Redesigning a nanobody against a phosphoesterase

The target is a phosphoesterase, or possibly one domain of it, and the binder is a 124-residue nanobody.

Target sequence: MAEFFFTADQHFAHESIITYCDRPFANAQEMDEMLILKHNEVVGQYDRVVHAGDFTFNDKEYAARIIKRLNGIHTFLRGNHDRWLHRNHPTQWSKTFDKQHLVVCHYAMRVWNRSHFNSWQLYGHSHGRLPPEGKQWDVGVDNNNYYPVSFEQVKKIMAGRPDNFNYVYRPDFKNWVLGEK

Starting nanobody: QVQLQESGGGLVQAGGSLKLSCTASGLTSNLFAMGWFRQIARKKREFVASIDLLTDETNYLDSVKGRFIISRDDAKNTLYLQMNSLKPEDTAVYYCAASELYGNTKPEELYNYWGQGTQVTVSS

Predicted complex (target, then binder):
Amino acid sequence: MAEFFFTADQHFAHESIITYCDRPFANAQEMDEMLILKHNEVVGQYDRVVHAGDFTFNDKEYAARIIKRLNGIHTFLRGNHDRWLHRNHPTQWSKTFDKQHLVVCHYAMRVWNRSHFNSWQLYGHSHGRLPPEGKQWDVGVDNNNYYPVSFEQVKKIMAGRPDNFNYVYRPDFKNWVLGEK
Amino acid sequence: QVQLQESGGGLVQAGGSLKLSCTASGLTSNLFAMGWFRQIARKKREFVASIDLLTDETNYLDSVKGRFIISRDDAKNTLYLQMNSLKPEDTAVYYCAASELYGNTKPEELYNYWGQGTQVTVSS
Repeated sequence: MAEFFFTADQHFAHESIITYCDRPFANAQEMDEMLILKHNEVVGQYDRVVHAGDFTFNDKEYAARIIKRLNGIHTFLRGNHDRWLHRNHPTQWSKTFDKQHLVVCHYAMRVWNRSHFNSWQLYGHSHGRLPPEGKQWDVGVDNNNYYPVSFEQVKKIMAGRPDNFNYVYRPDFKNWVLGEK
Repeated sequence: QVQLQESGGGLVQAGGSLKLSCTASGLTSNLFAMGWFRQIARKKREFVASIDLLTDETNYLDSVKGRFIISRDDAKNTLYLQMNSLKPEDTAVYYCAASELYGNTKPEELYNYWGQGTQVTVSS
């Protein structure tokens, strides 16, 4: 059965990201090989992968060579540095899984579509340095042991996350917004 | 949104040639693949040819290799299928397809935009 996976911020071929993010790799070649290996350990060839941006700074020919080594059927969102994608390439993606709405964007958002009905938001860009708020999760490789995150894992994560601050059906919503008397 | 419109179908004698066209309109800059599928009467739709829009790499159904040539004109947002040495078994409705997803271009599940189809009939 095909599964959905979410990932971001691989920065393929980006030597400086290793130092910037304290990645445990000697160089970009070793990093790229390990990212591919970890991806293919969990993603099957028919699974769906949604990338929340910053796949590579390199050109489209390089991106294609890497993508062909990655299992799955890929949806790409444009991050800050994906010049291999057209400037008009989508920056957000959403889907409802069995009545649960999910929004994916390169950035952590303060408010997102249906967040007041406790929809989930997956983001990247932050390299594990920005804590999630409410039903959010950083799916970047730096925050997830360099693995893509399955939808089953996302469900478990969100079950442990607090409600969105603007969730209209939470028991204390009115007190939270208005404060105490 | 992407909209696809096929043209160029018709009746041709065995051994003849046809060139199909597919004009894409709308948000075409997001596409990673385009291809041709065909449906022979009372059978499942089958893959014919595809092109990877990122690398220009092409794929063909084994039975059409060497006879069919897929190509595109970026300026016109048009995909072509040159069909040579046509056989009666090539008779089908031919569909243009496109995808915003990147993956194996042979399965029809990759493609999320479809044209209405154009009939190709090869008489013996």

The site spans a helix carrying target K60, A64, I67 and K68, strand residues R48 and I73 to F76, and loops around Y46 and W84 to P90. Numbering is sequential along each chain, with no antibody scheme. All structures and binding outcomes here are computed, and none has been checked by experiment.

Changes are always to the nanobody, and each round builds on the current lead, initially the starting design.

1. Y102→E and G103→K alter CDR3, where Y102 rests against target I67 and shares a backbone hydrogen bond with H74, and G103 grazes target G72. Against the current lead, the variant loses heavily on predicted affinity. No reliable pose emerges. Two charges may suit this partly hydrophobic patch poorly, though their effects cannot be separated.

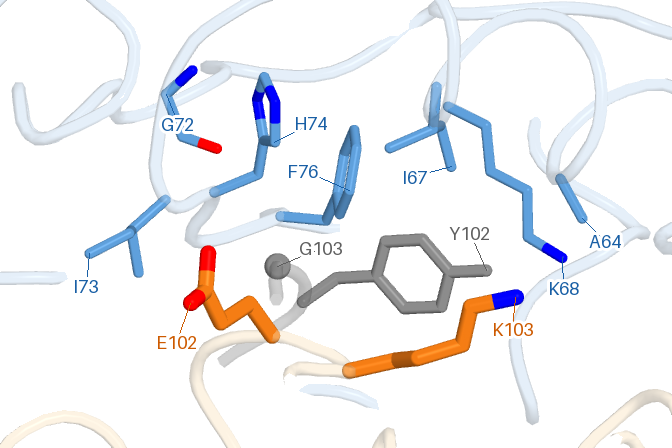
Y102→E and G103→K laid onto the earlier pose near target I67, G72 and H74, with old side chains gray, new ones orange and target residues blue. In every panel, a dashed line is a polar contact in that particular model; a bond that most other predictions lack is treated as absent in the text.

2. D52→Y and T55→W change CDR2, where both old residues brush target K68 and T55 also brushes A64. Predicted affinity comes out far lower. The variant has no dependable placement, perhaps because two large rings crowd the helix or because an acid near K68 is gone.

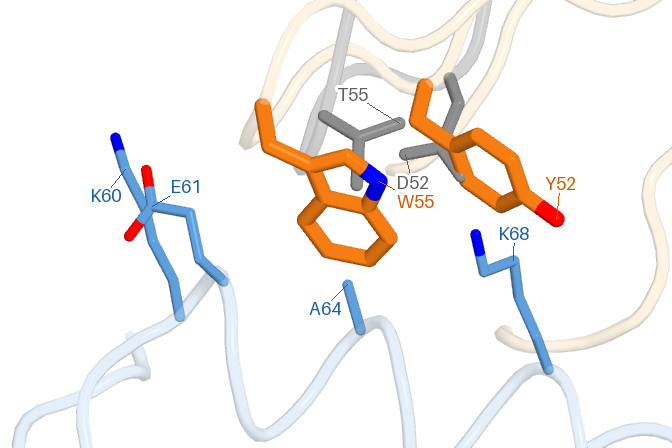
D52→Y and T55→W beside target E61, A64 and K68.

3. T55→A, Y102→F and G103→S alter the light contact with the target helix, the tyrosine on I67 and the glycine by G72. Predicted engagement fades sharply, and the pose is uncertain. Phenylalanine keeps the ring, so the missing hydroxyl, the lost glycine flexibility or the trimmed threonine could each be responsible.

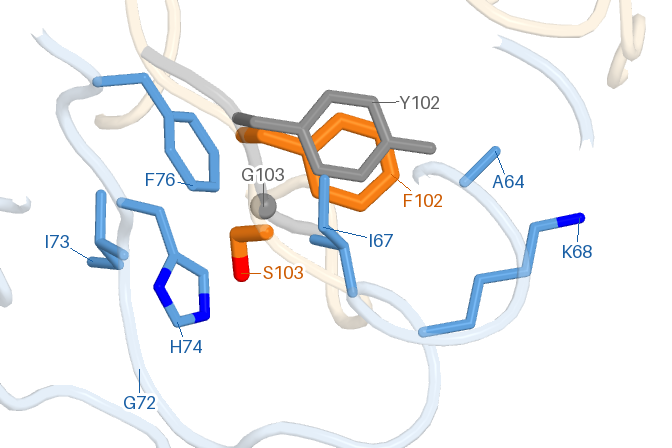
Y102→F and G103→S near target I67, G72 and H74.

4. Y102→K alone replaces the ring lying on target I67. The variant loses badly on predicted affinity and finds no convincing pose. Lysine could in principle keep the backbone bond to target H74, which suggests that the tyrosine side chain itself matters.

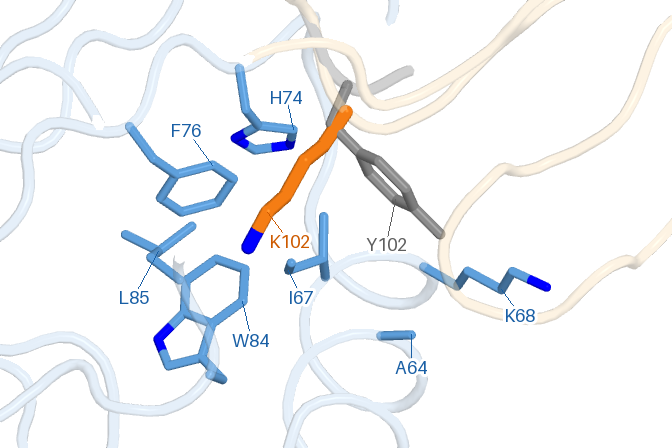
Y102→K laid onto the earlier pose, near target I67, K68 and H74.

5. Y102→N puts a small, neutral amide at the same contact with target I67 and H74. Computed affinity is far lower, again without a trustworthy pose. Charge alone therefore cannot explain the lysine result; both replacements probably lack the broad surface that covers I67 and steadies the backbone pairing.

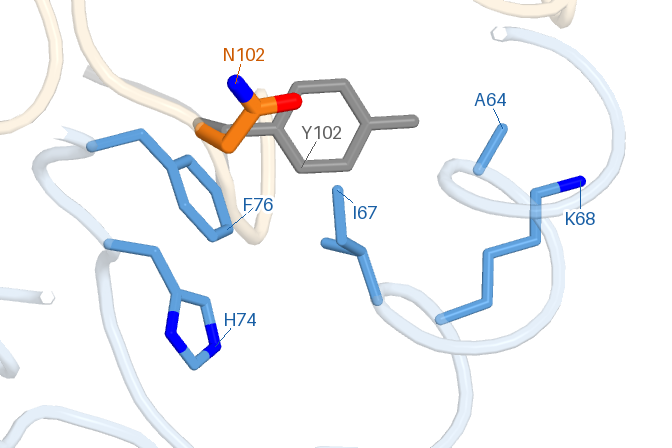
Y102→N beside target I67, H74 and F76.

6. N30→T, E57→D and T105→L span the CDRs. N30 lies against target H89 and P90, E57 forms a salt bridge with K68, and T105 has no steady contact. Engagement likely intensifies, and this variant becomes the current lead. T30 meets target L85 and hydrogen-bonds to the H86 backbone and, through its own backbone, to H89. D57 keeps the salt bridge, and L105 grazes target I73. Nanobody Y102 gains packing on H74, while F32 loses H89 and L54 loses W84. The new hydrogen bonds may help, but no single change can take the credit.

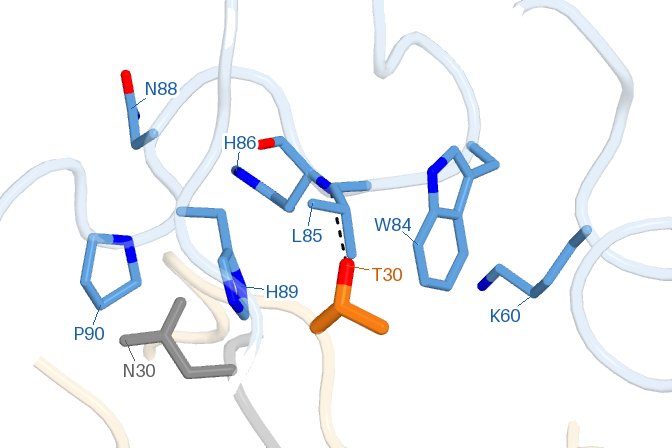
N30→T near target L85, H86, H89 and P90.

7. T28→N, T30→F and G103→W come next. T28 has a backbone hydrogen bond to target H86, T30 holds the same loop, and G103 skims G72 and I73. The variant falls far behind the current lead on predicted affinity. With no reliable pose, crowding by the two aromatics is only a plausible guess.

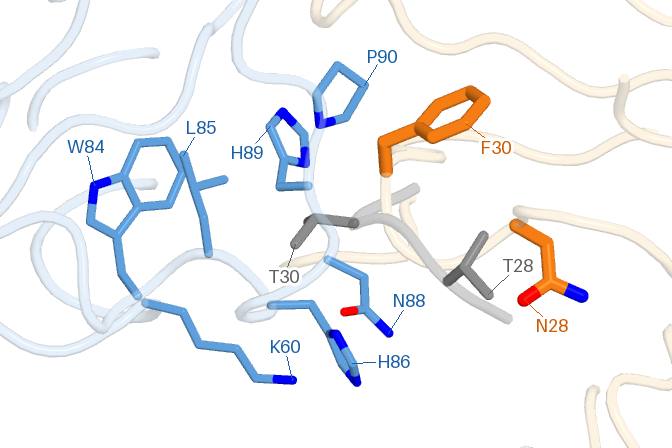
T28→N and T30→F beside target L85, H86 and H89.

8. P107→I replaces a CDR3 proline that has no steady target contact. Predicted affinity is much lower. Yet I107 settles against target Y46 and I73, and nanobody D52 gains a salt bridge to K68, while Y102 loses its packing on H74. These contacts do not readily explain so large a drop; removing proline may unsettle the loop.

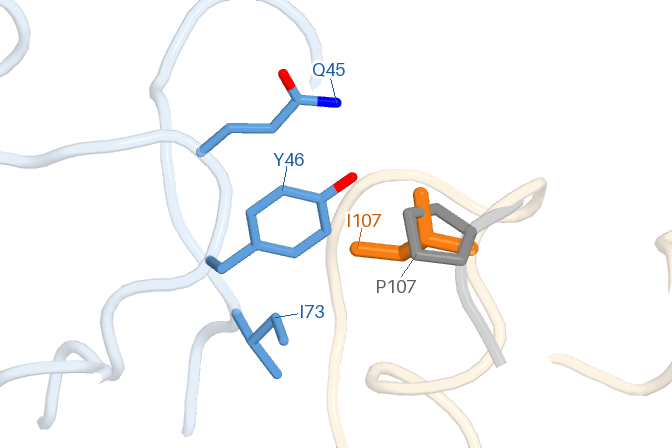
P107→I near target Y46 and I73, with the old binder laid onto the new pose.

9. L101→N is paired with P107→I. L101 lies against target I73 and T75, while P107 has no lasting partner. Engagement is expected to intensify, and both changes enter the current lead. The pose shifts: N101 keeps I73 and hydrogen-bonds to T75, I107 contacts Y46 and I73, and nanobody T30 moves from L85 and H86 toward P90. Only position 101 differs from round 8, so asparagine makes the difference when I107 is present, probably by giving the T75 hydroxyl a polar partner.

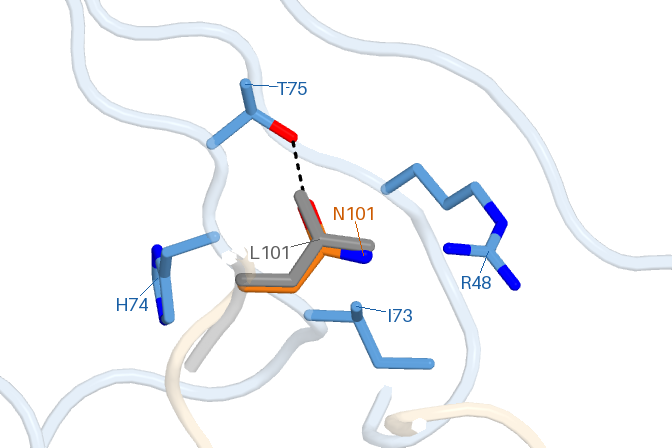
L101→N beside target I73, H74 and T75.

10. L54→P and G103→S alter a leucine that now touches target K60, A64 and W84, and a glycine grazing G72 and H74. The variant loses heavily on predicted affinity. P54 keeps K60 and A64 but misses W84, S103 contacts I73, and nanobody T30 slides back toward L85 and H86. Proline's shorter reach or altered backbone preferences in either loop could be the cause.

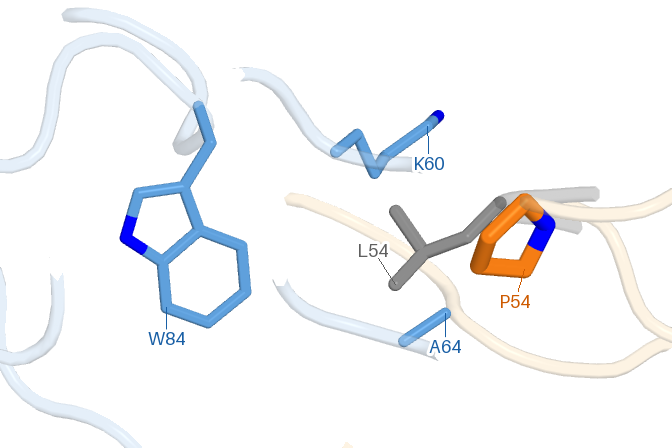
L54→P near target K60, A64 and W84.

11. D52→G removes an aspartate that, in the current lead, forms a salt bridge with target K68. Computed affinity is lower. G52 makes no steady contact, and although nanobody T55 picks up target E61, CDR1 loses contacts with H86 and H89. The charge pair probably helps hold the nanobody in position.

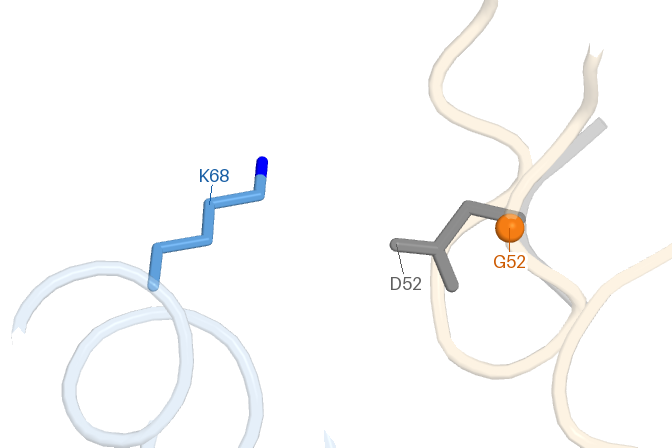
D52→G opposite target K68.

12. F32→R, N101→Y and G103→F replace the CDR1 ring nestled among target F76, W84, L85 and H89, the asparagine bonded to T75, and the glycine by G72 and H74. Predicted engagement fades steeply, leaving no credible pose. A charge in a hydrophobic cluster and added bulk along the strand are both possible culprits.

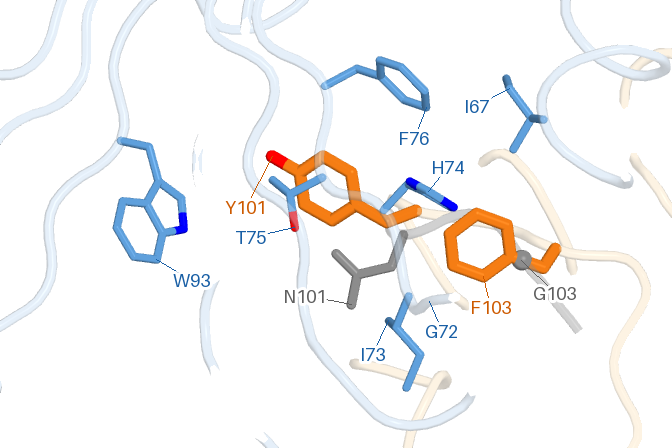
N101→Y and G103→F laid onto the earlier pose, near target G72, I73, H74 and T75.

13. D52→E and L54→I make conservative swaps at the salt bridge to target K68 and the contact with K60, A64 and W84. The variant loses on predicted affinity. E52 finds no steady partner, I54 retains only K60, and CDR1 loses several contacts. Side-chain length and branching seem to matter here, though neither change is tested alone.

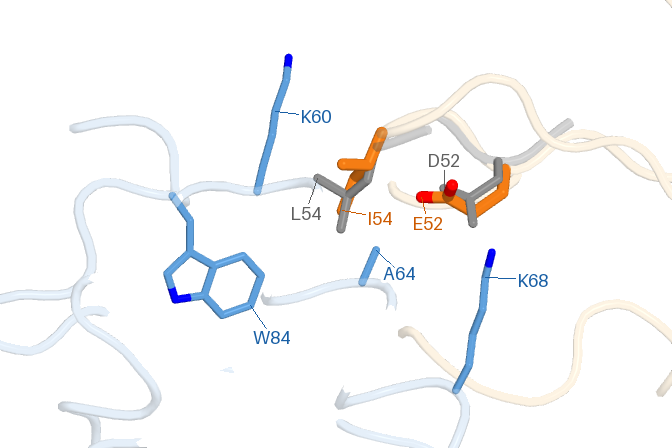
D52→E and L54→I near target K60, A64, K68 and W84.

14. T30→S and N101→L alter the threonine against target H89 and P90 and the asparagine bonded to T75. Modelled affinity is lower. S30 only skims its partners, and L101 touches I73, H74 and T75 without the hydrogen bond. Nanobody L54 loses A64, and E109 loses its backbone bond to target R48. This fits a preference for asparagine alongside I107, although serine may contribute.

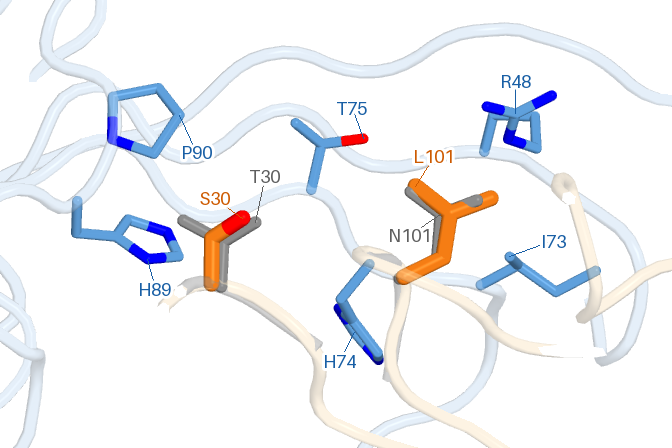
T30→S and N101→L with target I73, T75, H89 and P90.

15. T30→N restores the starting residue where threonine rests on target H89 and P90. Engagement likely intensifies, and the variant becomes the current lead. N30 only brushes target N88, H89 and P90, and nanobody F32 loses its contact with F76, so the contacts do not explain the gain.

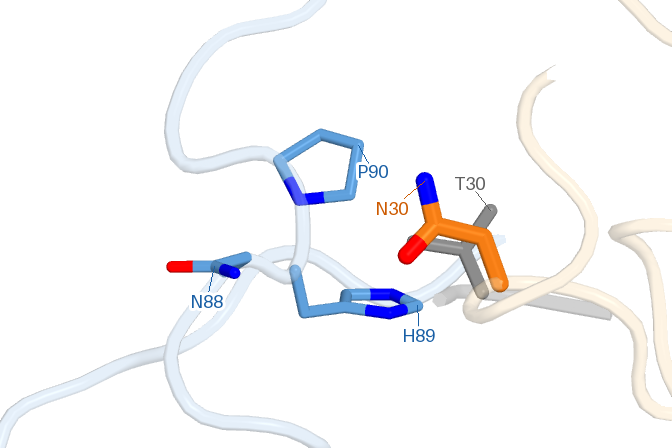
T30→N beside target N88, H89 and P90.

The round 15 design is the best overall, with a confidently modelled interface and predicted binding far better than the start. It carries E57→D, L101→N, T105→L and P107→I, with position 30 back to asparagine.

Final nanobody: QVQLQESGGGLVQAGGSLKLSCTASGLTSNLFAMGWFRQIARKKREFVASIDLLTDDTNYLDSVKGRFIISRDDAKNTLYLQMNSLKPEDTAVYYCAASENYGNLKIEELYNYWGQGTQVTVSS

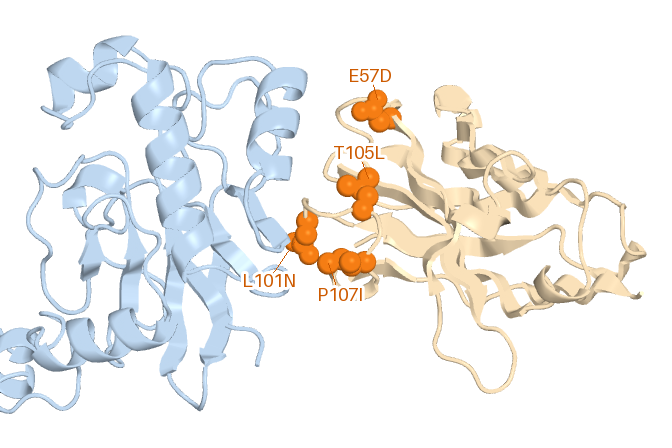
The final complex, with the target pale blue, the nanobody pale orange and side chains that differ from the start as orange spheres.

For this target, the predictions favor a nanobody that keeps Y102 over target A64 and I67, its backbone paired with H74. They favor a small polar N101 bonded to target T75, with hydrophobic I107 on Y46 and I73, and aspartate at 52 facing target K68. The best model also keeps nanobody F32 and L54 as hydrophobic partners around target W84, S29 against H86, and E109 against Y46 and R48. In that pose, asparagine is preferred to threonine at 30.

They disfavor lysine or asparagine at 102, removing the acid at 52, and introducing I107 while 101 remains leucine. Every variant replacing G103 or L54 is also predicted to bind more weakly, but each carries other changes, so keeping those two is a precaution rather than a firm rule.